# A nanobody against the ribonuclease P protein component

## The starting design

The starting design was a nanobody (VHH) that rested its CDR2 loop against the ribonuclease P protein component from Micrococcales. All structures and binding outcomes here were computed, and none was measured.

Target sequence, possibly a single domain of the protein: MLRGSRDGRRRRRAGTPFLVVHVSVPAVSATDDASSPCPRVGLVVSRAVGNAVVRNRTSRRLRSLVRERLKDLPDGTDLVVRALPPAAAASTQQLAGALDEGLARVMERVA

Starting nanobody: QVQLVESGGGLVQPGRSLRLSCAASGYTISTKSMAWYRQAPGKQRELVASISPYLKTKYADSVKGRFTISRDNGKNTVYLQMNSLKPEDTAVYYCNVEGSDYWGQGTQVTVSS

A model of the two together, with the target as the first chain:
Amino acid sequence: MLRGSRDGRRRRRAGTPFLVVHVSVPAVSATDDASSPCPRVGLVVSRAVGNAVVRNRTSRRLRSLVRERLKDLPDGTDLVVRALPPAAAASTQQLAGALDEGLARVMERVA
Amino acid sequence: QVQLVESGGGLVQPGRSLRLSCAASGYTISTKSMAWYRQAPGKQRELVASISPYLKTKYADSVKGRFTISRDNGKNTVYLQMNSLKPEDTAVYYCNVEGSDYWGQGTQVTVSS
């Protein structure tokens, strides 16, 4: 769970059938100058998703999909993607669609 | 059948503001990076601003702090708010789907005394 906005950062989350997207961005007055850090990403794949083999595979698939999208995230974005149990059986297309839907929703809300 | 239609251009005095709109039809922009370009007479077309699907923005140095790109995916539309306009901003402004051949017809912006 991301912390609230007491440090000036804006935080939102969006759920999909396969995953939950959490974002935290710098305060609204922040700029995209060269001092802003690159996006930071965490993945959460709990035991509810499956055994270690299933969790490692799910983590690898999500990591790849997130990596492809990092260039489109504003500097200073902290992103956490939590896999839900249905993610284990989801196609790559289903996971990509859910990630894109979740990202679009949270980024619009923090704007 | 993809169409990008720019609007909001005009003749304004230096220091004034304009807001450009680019409405897309036949194409959903929600997952695409969008850009505004401009072309002054006798010059090459140059990038003014771009915006990613997740609201990452880039600006030409000459417009930073004065121009703001935004998008409304519900209206399938991209905007360019142009403040503190200068004569050097005079150009035809074009909307583009980044990485594609999809361009609008352009809208003229003229900044003069």
């Amino acid at each position: 769970m991301l912390r609230g906005s007491r440090d000036g950062r804006r935080r939102r989350r969006a759920g999909t059938p396969f995953l939950v997207v959490h974002v935290s961005v710098p305060a609204v007055s922040a700029t995209d100058d060269a001092s802003s850090p690159c996006p930071r990403v965490g993945l959460v794949v709990s035991r509810a998703v499956g055994n270690a083999v299933v969790r490692n595979r799910t983590s690898r698939r999500l990591r790849s999909l997130v990596r492809e999208r990092l260039k489109d995230l504003p500097d200073g974005t902290d992103l956490v993607v939590r896999a839900l149990p249905p993610a284990a059986a989801a196609s790559t297309q289903q996971l990509a669609g859910a990630l894109d839907e979740g990202l679009a929703r949270v980024m619009e809300r923090v704007a | 059948q993809v169409q990008l239609v720019e609007s909001g251009g005009g003749l304004v005095q230096p220091g004034r503001s304009l807001r450009l709109s680019c409405a897309a039809s036949g194409y959903t922009i929600s997952t695409k990076s969008m850009a505004w370009y401009r072309q002054a007479p006798g010059k090459q077309r140059e990038l003014v601003a771009s915006i990613s699907p997740y609201l990452k923005t880039k600006y030409a140095d000459s417009v930073k702090g004065r121009f703001t790109i935004s998008r409304d995916n519900g209206k399938n539309t991209v905007y360019l708010q142009m403040n503190s306009l200068k004569p050097e901003d005079t150009a035809v402004y074009y909307c583009n789907v980044e990485g594609s051949d999809y361009w609008g017809q352009g809208t003229q912006v003229t900044v003069s005394s």

Residues are numbered sequentially along each chain, without an antibody numbering scheme. The nanobody's Ser52, Pro53, Tyr54 and Lys56 gathered around target Asp72, near the end of a helix. Tyr54 reached across to a second helical stretch, from target Asp100 to Met107, while Lys56 lay along the loop at target Leu73 and Pro74. Each mutant was made from the running best and compared with it.

## CDR2 and the surface around target Asp72

S52D replaced a serine that touched target Asp72 and hydrogen-bonded to its backbone. Computed binding dropped sharply. The mutant could not be placed reliably, probably because it set one carboxylate against another.

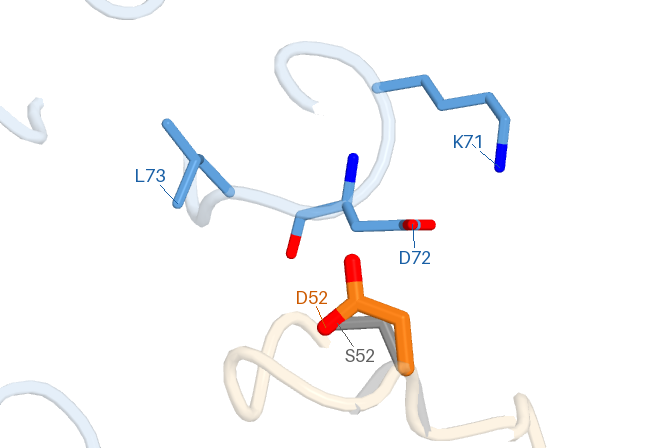
S52D laid onto the earlier pose beside target Lys71, Asp72 and Leu73, with the old side chain in gray, the new one in orange and target residues in blue. Throughout, dashed lines are the polar contacts of just the one model drawn; the discussion ignores those that don't recur across predictions.

P53I exchanged the proline resting against target Asp72 for isoleucine. Computed binding went far down, and no dependable pose emerged. The loop may have lost the proline's rigidity without gaining a useful interaction.

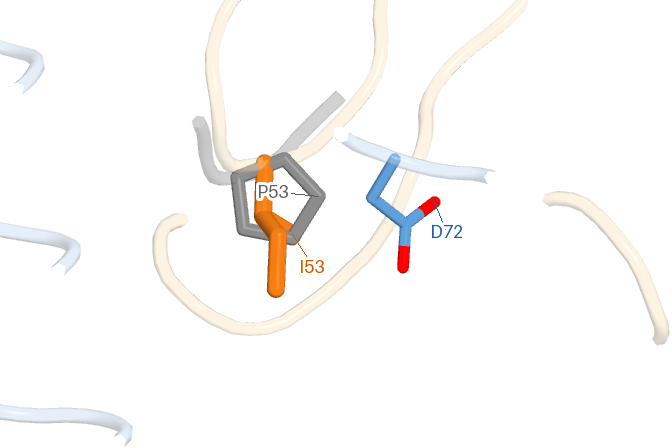
P53I next to target Asp72.

Y54V shortened a tyrosine that contacted target Asp72, Leu73, Leu103, Ala104 and Met107 and hydrogen-bonded to Asp100. A large fall in computed binding followed. The pose became uncertain, and valine was probably too short to span the surface that the ring had covered.

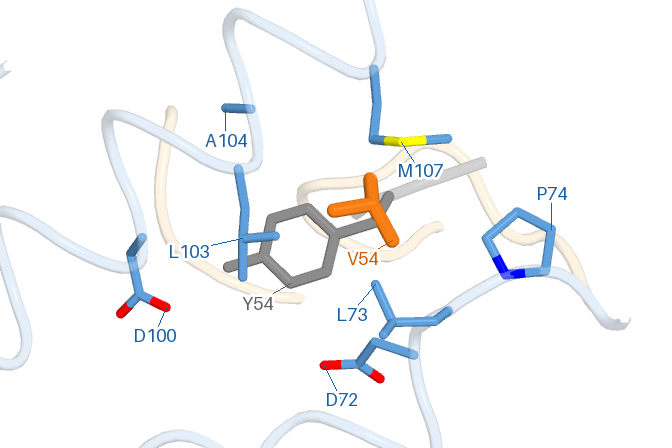
Y54V among target Asp72, Leu73, Asp100, Leu103, Ala104 and Met107.

P53D put an acid in place of the proline on target Asp72. Computed binding was much lower. No trustworthy pose was found, plausibly because the two aspartates repelled each other.

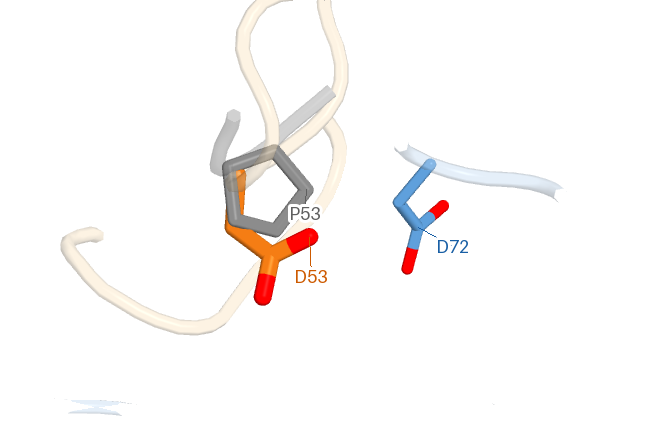
P53D laid onto the earlier pose near target Asp72.

P53L tried leucine at the same contact with target Asp72. Computed binding fell steeply. The placement was again unreliable, suggesting that hydrophobic bulk was a poor partner for this charged spot.

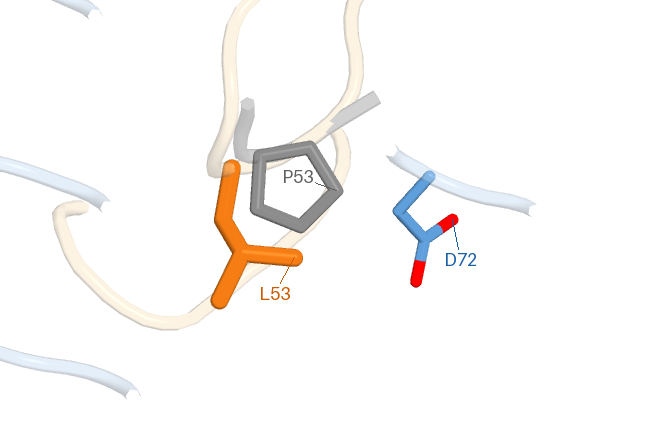
P53L beside target Asp72.

L55V trimmed a leucine that only grazed target Pro74, Met107, Glu108 and Ala111. Computed binding went down by a wide margin, leaving no credible pose. Such light contacts did not explain the size of the loss, although valine's branching near the backbone may have disturbed the loop.

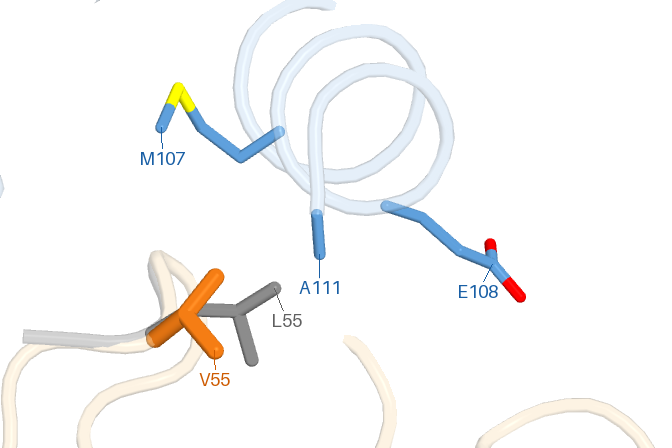
L55V near target Met107, Glu108 and Ala111.

P53V substituted valine for the proline against target Asp72. Computed binding declined. Valine kept that contact, but the nanobody's Lys56 lost a hydrogen bond to the backbone of target Lys71. The loop may have shifted, with valine offering nothing to compensate.

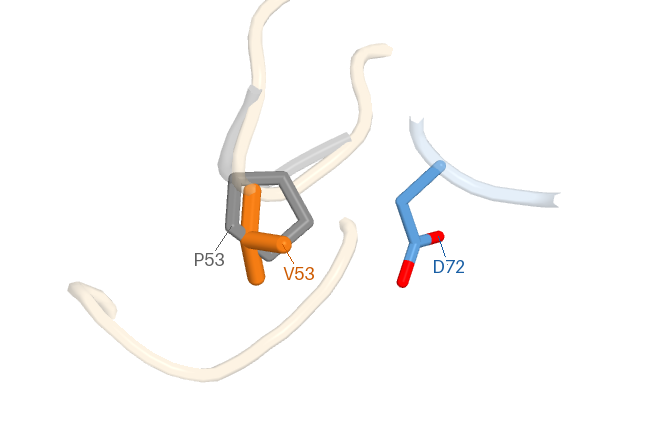
P53V alongside target Asp72.

## Between target Asp72 and Asp100

Y54F removed the hydroxyl from the tyrosine that lay across target Asp72, Leu73, Leu103, Ala104 and Met107 and hydrogen-bonded to Asp100. Computed binding went up, and this mutant became the running best. Phenylalanine gave up the hydrogen bond and Met107, but touched target Arg69 and Asp100 and kept the other contacts. The ring's fit seemed to matter more than the hydroxyl, which may have been costly to strip of water.

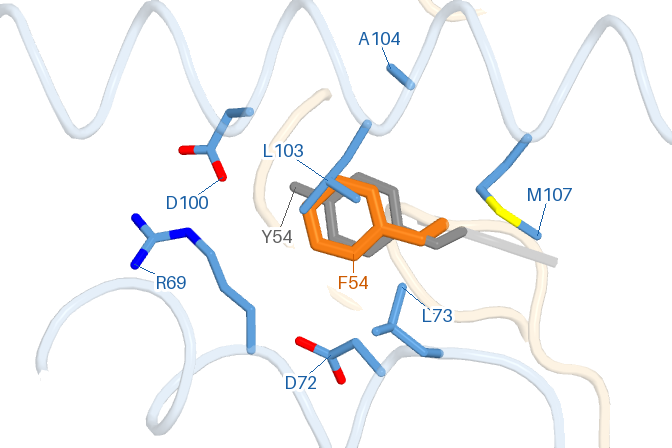
Y54F with target Arg69, Asp72, Leu73, Asp100, Leu103, Ala104 and Met107.

S33D changed a CDR1 serine that just brushed target Asp72. The edit lowered computed binding. The new aspartate sat close to that target acid, so repulsion was the likely cause.

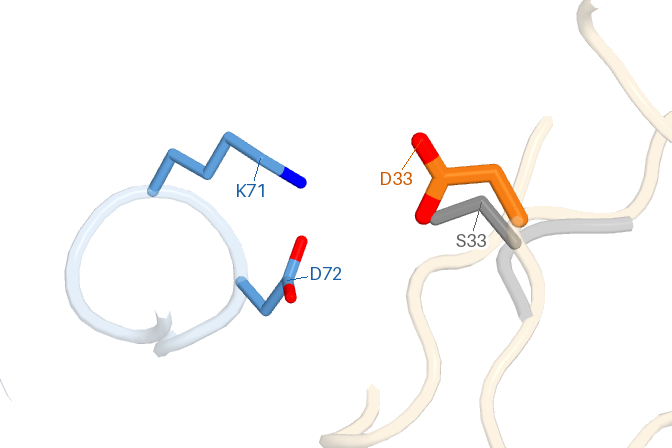
S33D near target Lys71 and Asp72.

P53R brought a long, positive side chain to the proline's place against target Asp72. Computed binding rose, and the running best now carried Arg53 and Phe54. Arginine kept the contact and formed salt bridges with target Asp72 and Asp100. These apparently outweighed both its nearness to the positive target residues Arg69 and Lys71 and the loss of the hydrogen bond from the nanobody's Lys56 to the Lys71 backbone.

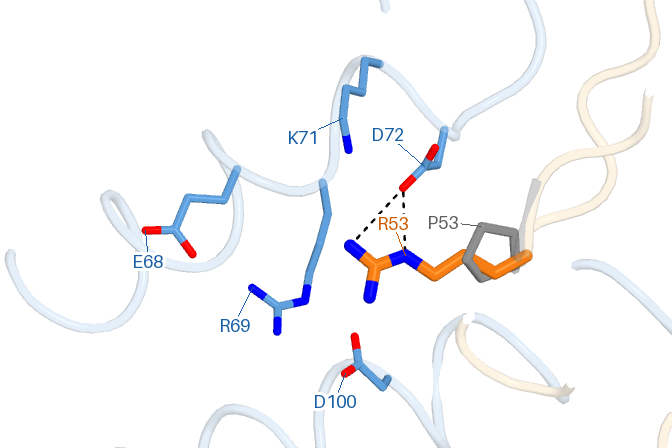
P53R among target Glu68, Arg69, Lys71, Asp72 and Asp100.

F54W enlarged the ring that contacted target Arg69, Asp72, Leu73, Asp100, Leu103 and Ala104. Computed binding went down. Tryptophan traded Ala104 for Met107, while the nanobody's Leu55 lost a contact with target Met107 and its Lys56 no longer rested against target Asp72. The larger ring probably pushed its neighbours out of position.

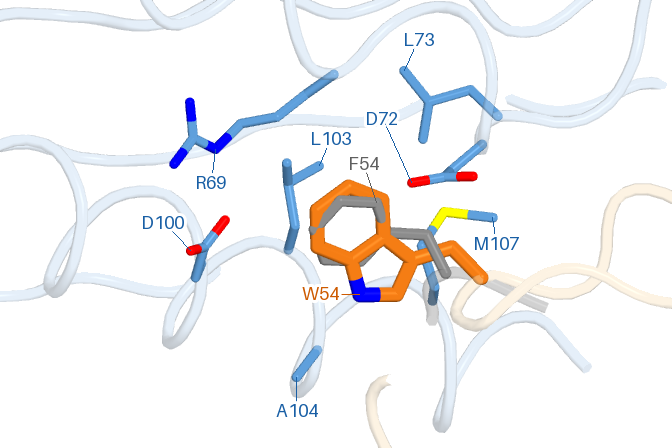
F54W with target Arg69, Asp72, Leu73, Asp100, Leu103, Ala104 and Met107.

R53I replaced the arginine that bridged target Asp72 and Asp100. The result was lower computed binding. Isoleucine still touched Asp72 but could form no salt bridges, which supported charge pairing as the source of arginine's advantage.

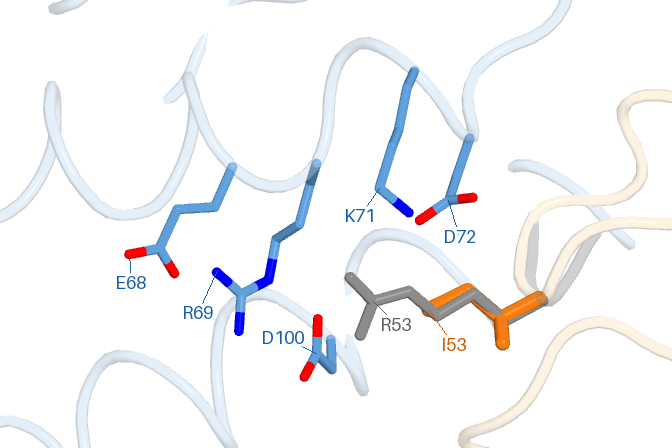
R53I amid target Glu68, Arg69, Lys71, Asp72 and Asp100.

## The target surface from Leu103 to Ala111

L55W put tryptophan in place of a leucine that, in the running best, leaned on target Met107. Computed binding increased, and Trp55 was carried forward with Arg53 and Phe54. The indole spread over target Ala104, Met107, Glu108 and Ala111, probably burying more of this largely nonpolar patch. The gain came even though the nanobody's own Asp72, a framework residue, now lay near the like-charged target Glu108.

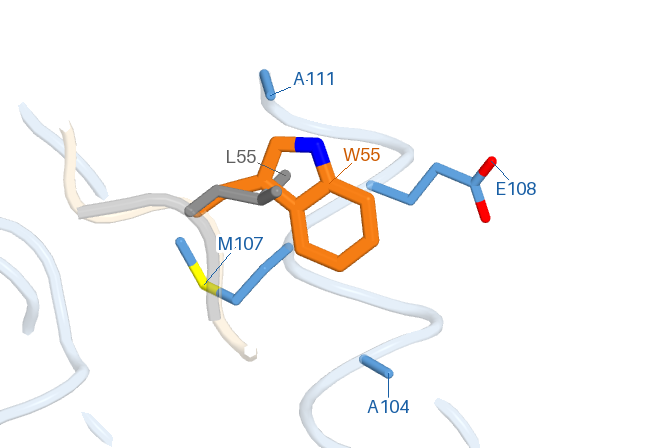
L55W against target Ala104, Met107, Glu108 and Ala111.

F54W was then made with Trp55 next door, replacing the phenylalanine that still touched target Arg69, Asp72, Leu73, Asp100, Leu103 and Ala104. Computed binding decreased. The new ring lost target Arg69, and the nanobody's Trp55 lost target Ala104. In both settings, tryptophan at position 54 cost its neighbour a contact, which suggested crowding.

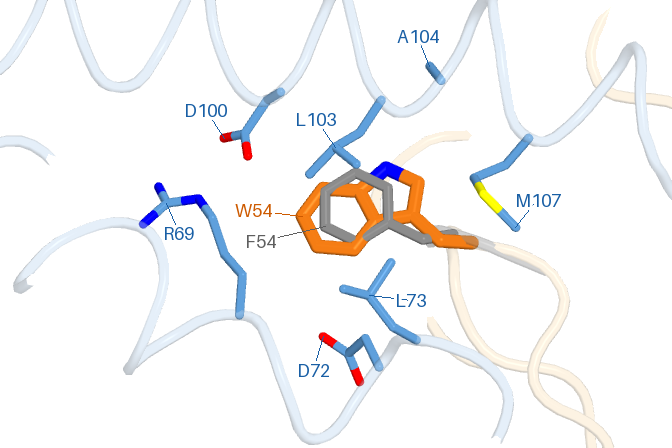
F54W in the Trp55 design, with target Arg69, Asp72, Leu73, Asp100, Leu103, Ala104 and Met107.

W55S swapped the indole covering target Ala104, Met107, Glu108 and Ala111 for a small polar group. Down went computed binding. Serine reached only Met107. The nanobody's Lys56 regained its hydrogen bond to the backbone of target Lys71, and its Asn73 formed hydrogen bonds to target Glu108, but these apparently could not make up for the uncovered surface.

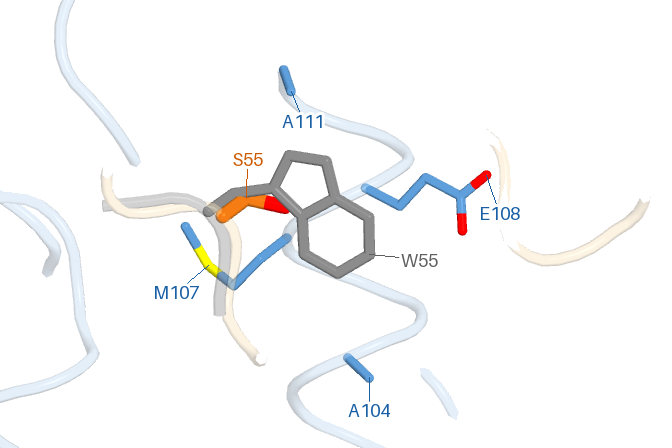
W55S facing target Ala104, Met107, Glu108 and Ala111.

## The target loop from Leu73 to Asp75

K56G removed a side chain that lay along target Asp72, Leu73 and Pro74 and, by this stage, formed a salt bridge with Asp75. Computed binding plunged, and the mutant had no reliable pose. Lost packing, lost charge pairing and glycine's flexibility could all have contributed.

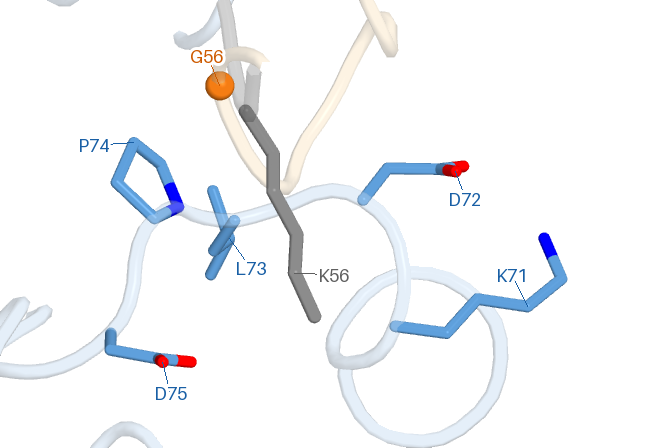
K56G laid onto the earlier pose by target Lys71, Asp72, Leu73, Pro74 and Asp75.

## The final design

The best design overall combined P53R, Y54F and L55W. Its computed binding was far above that of the start, and its interface was predicted with confidence.

Final nanobody: QVQLVESGGGLVQPGRSLRLSCAASGYTISTKSMAWYRQAPGKQRELVASISRFWKTKYADSVKGRFTISRDNGKNTVYLQMNSLKPEDTAVYYCNVEGSDYWGQGTQVTVSS

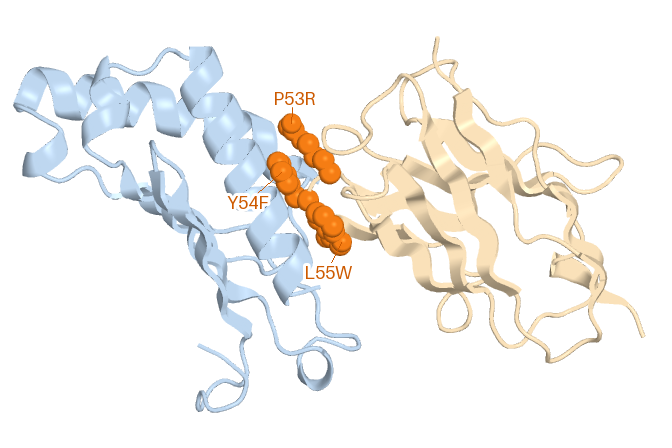
The whole final complex, with the target in pale blue, the nanobody in pale orange and the side chains changed by P53R, Y54F and L55W as orange spheres.

## What the predictions favored at this site

The predictions favored an interface carried by nanobody positions 52 to 56, with positive charges facing the target's aspartates and aromatic rings on its helical surface. Ser52 supplied a hydrogen bond to the backbone of target Asp72. Position 53 did best with arginine, which reached both target Asp72 and Asp100. Position 54 preferred phenylalanine, a medium-sized nonpolar ring lying over target Leu73, Leu103 and Ala104. Position 55 benefited from tryptophan's broad face around target Met107. Lys56 provided a long chain along the target loop and a charge for Asp75, though only glycine was tried in its place.

The edits to avoid, by these predictions, were acids near target Asp72 (nanobody positions 33, 52 and 53), branched aliphatic residues at 53, valine or tryptophan at 54, small side chains at 55 and glycine at 56. Hydrogen bonds alone were a poor guide, since computed binding rose in mutants that lost them and fell in one that gained them.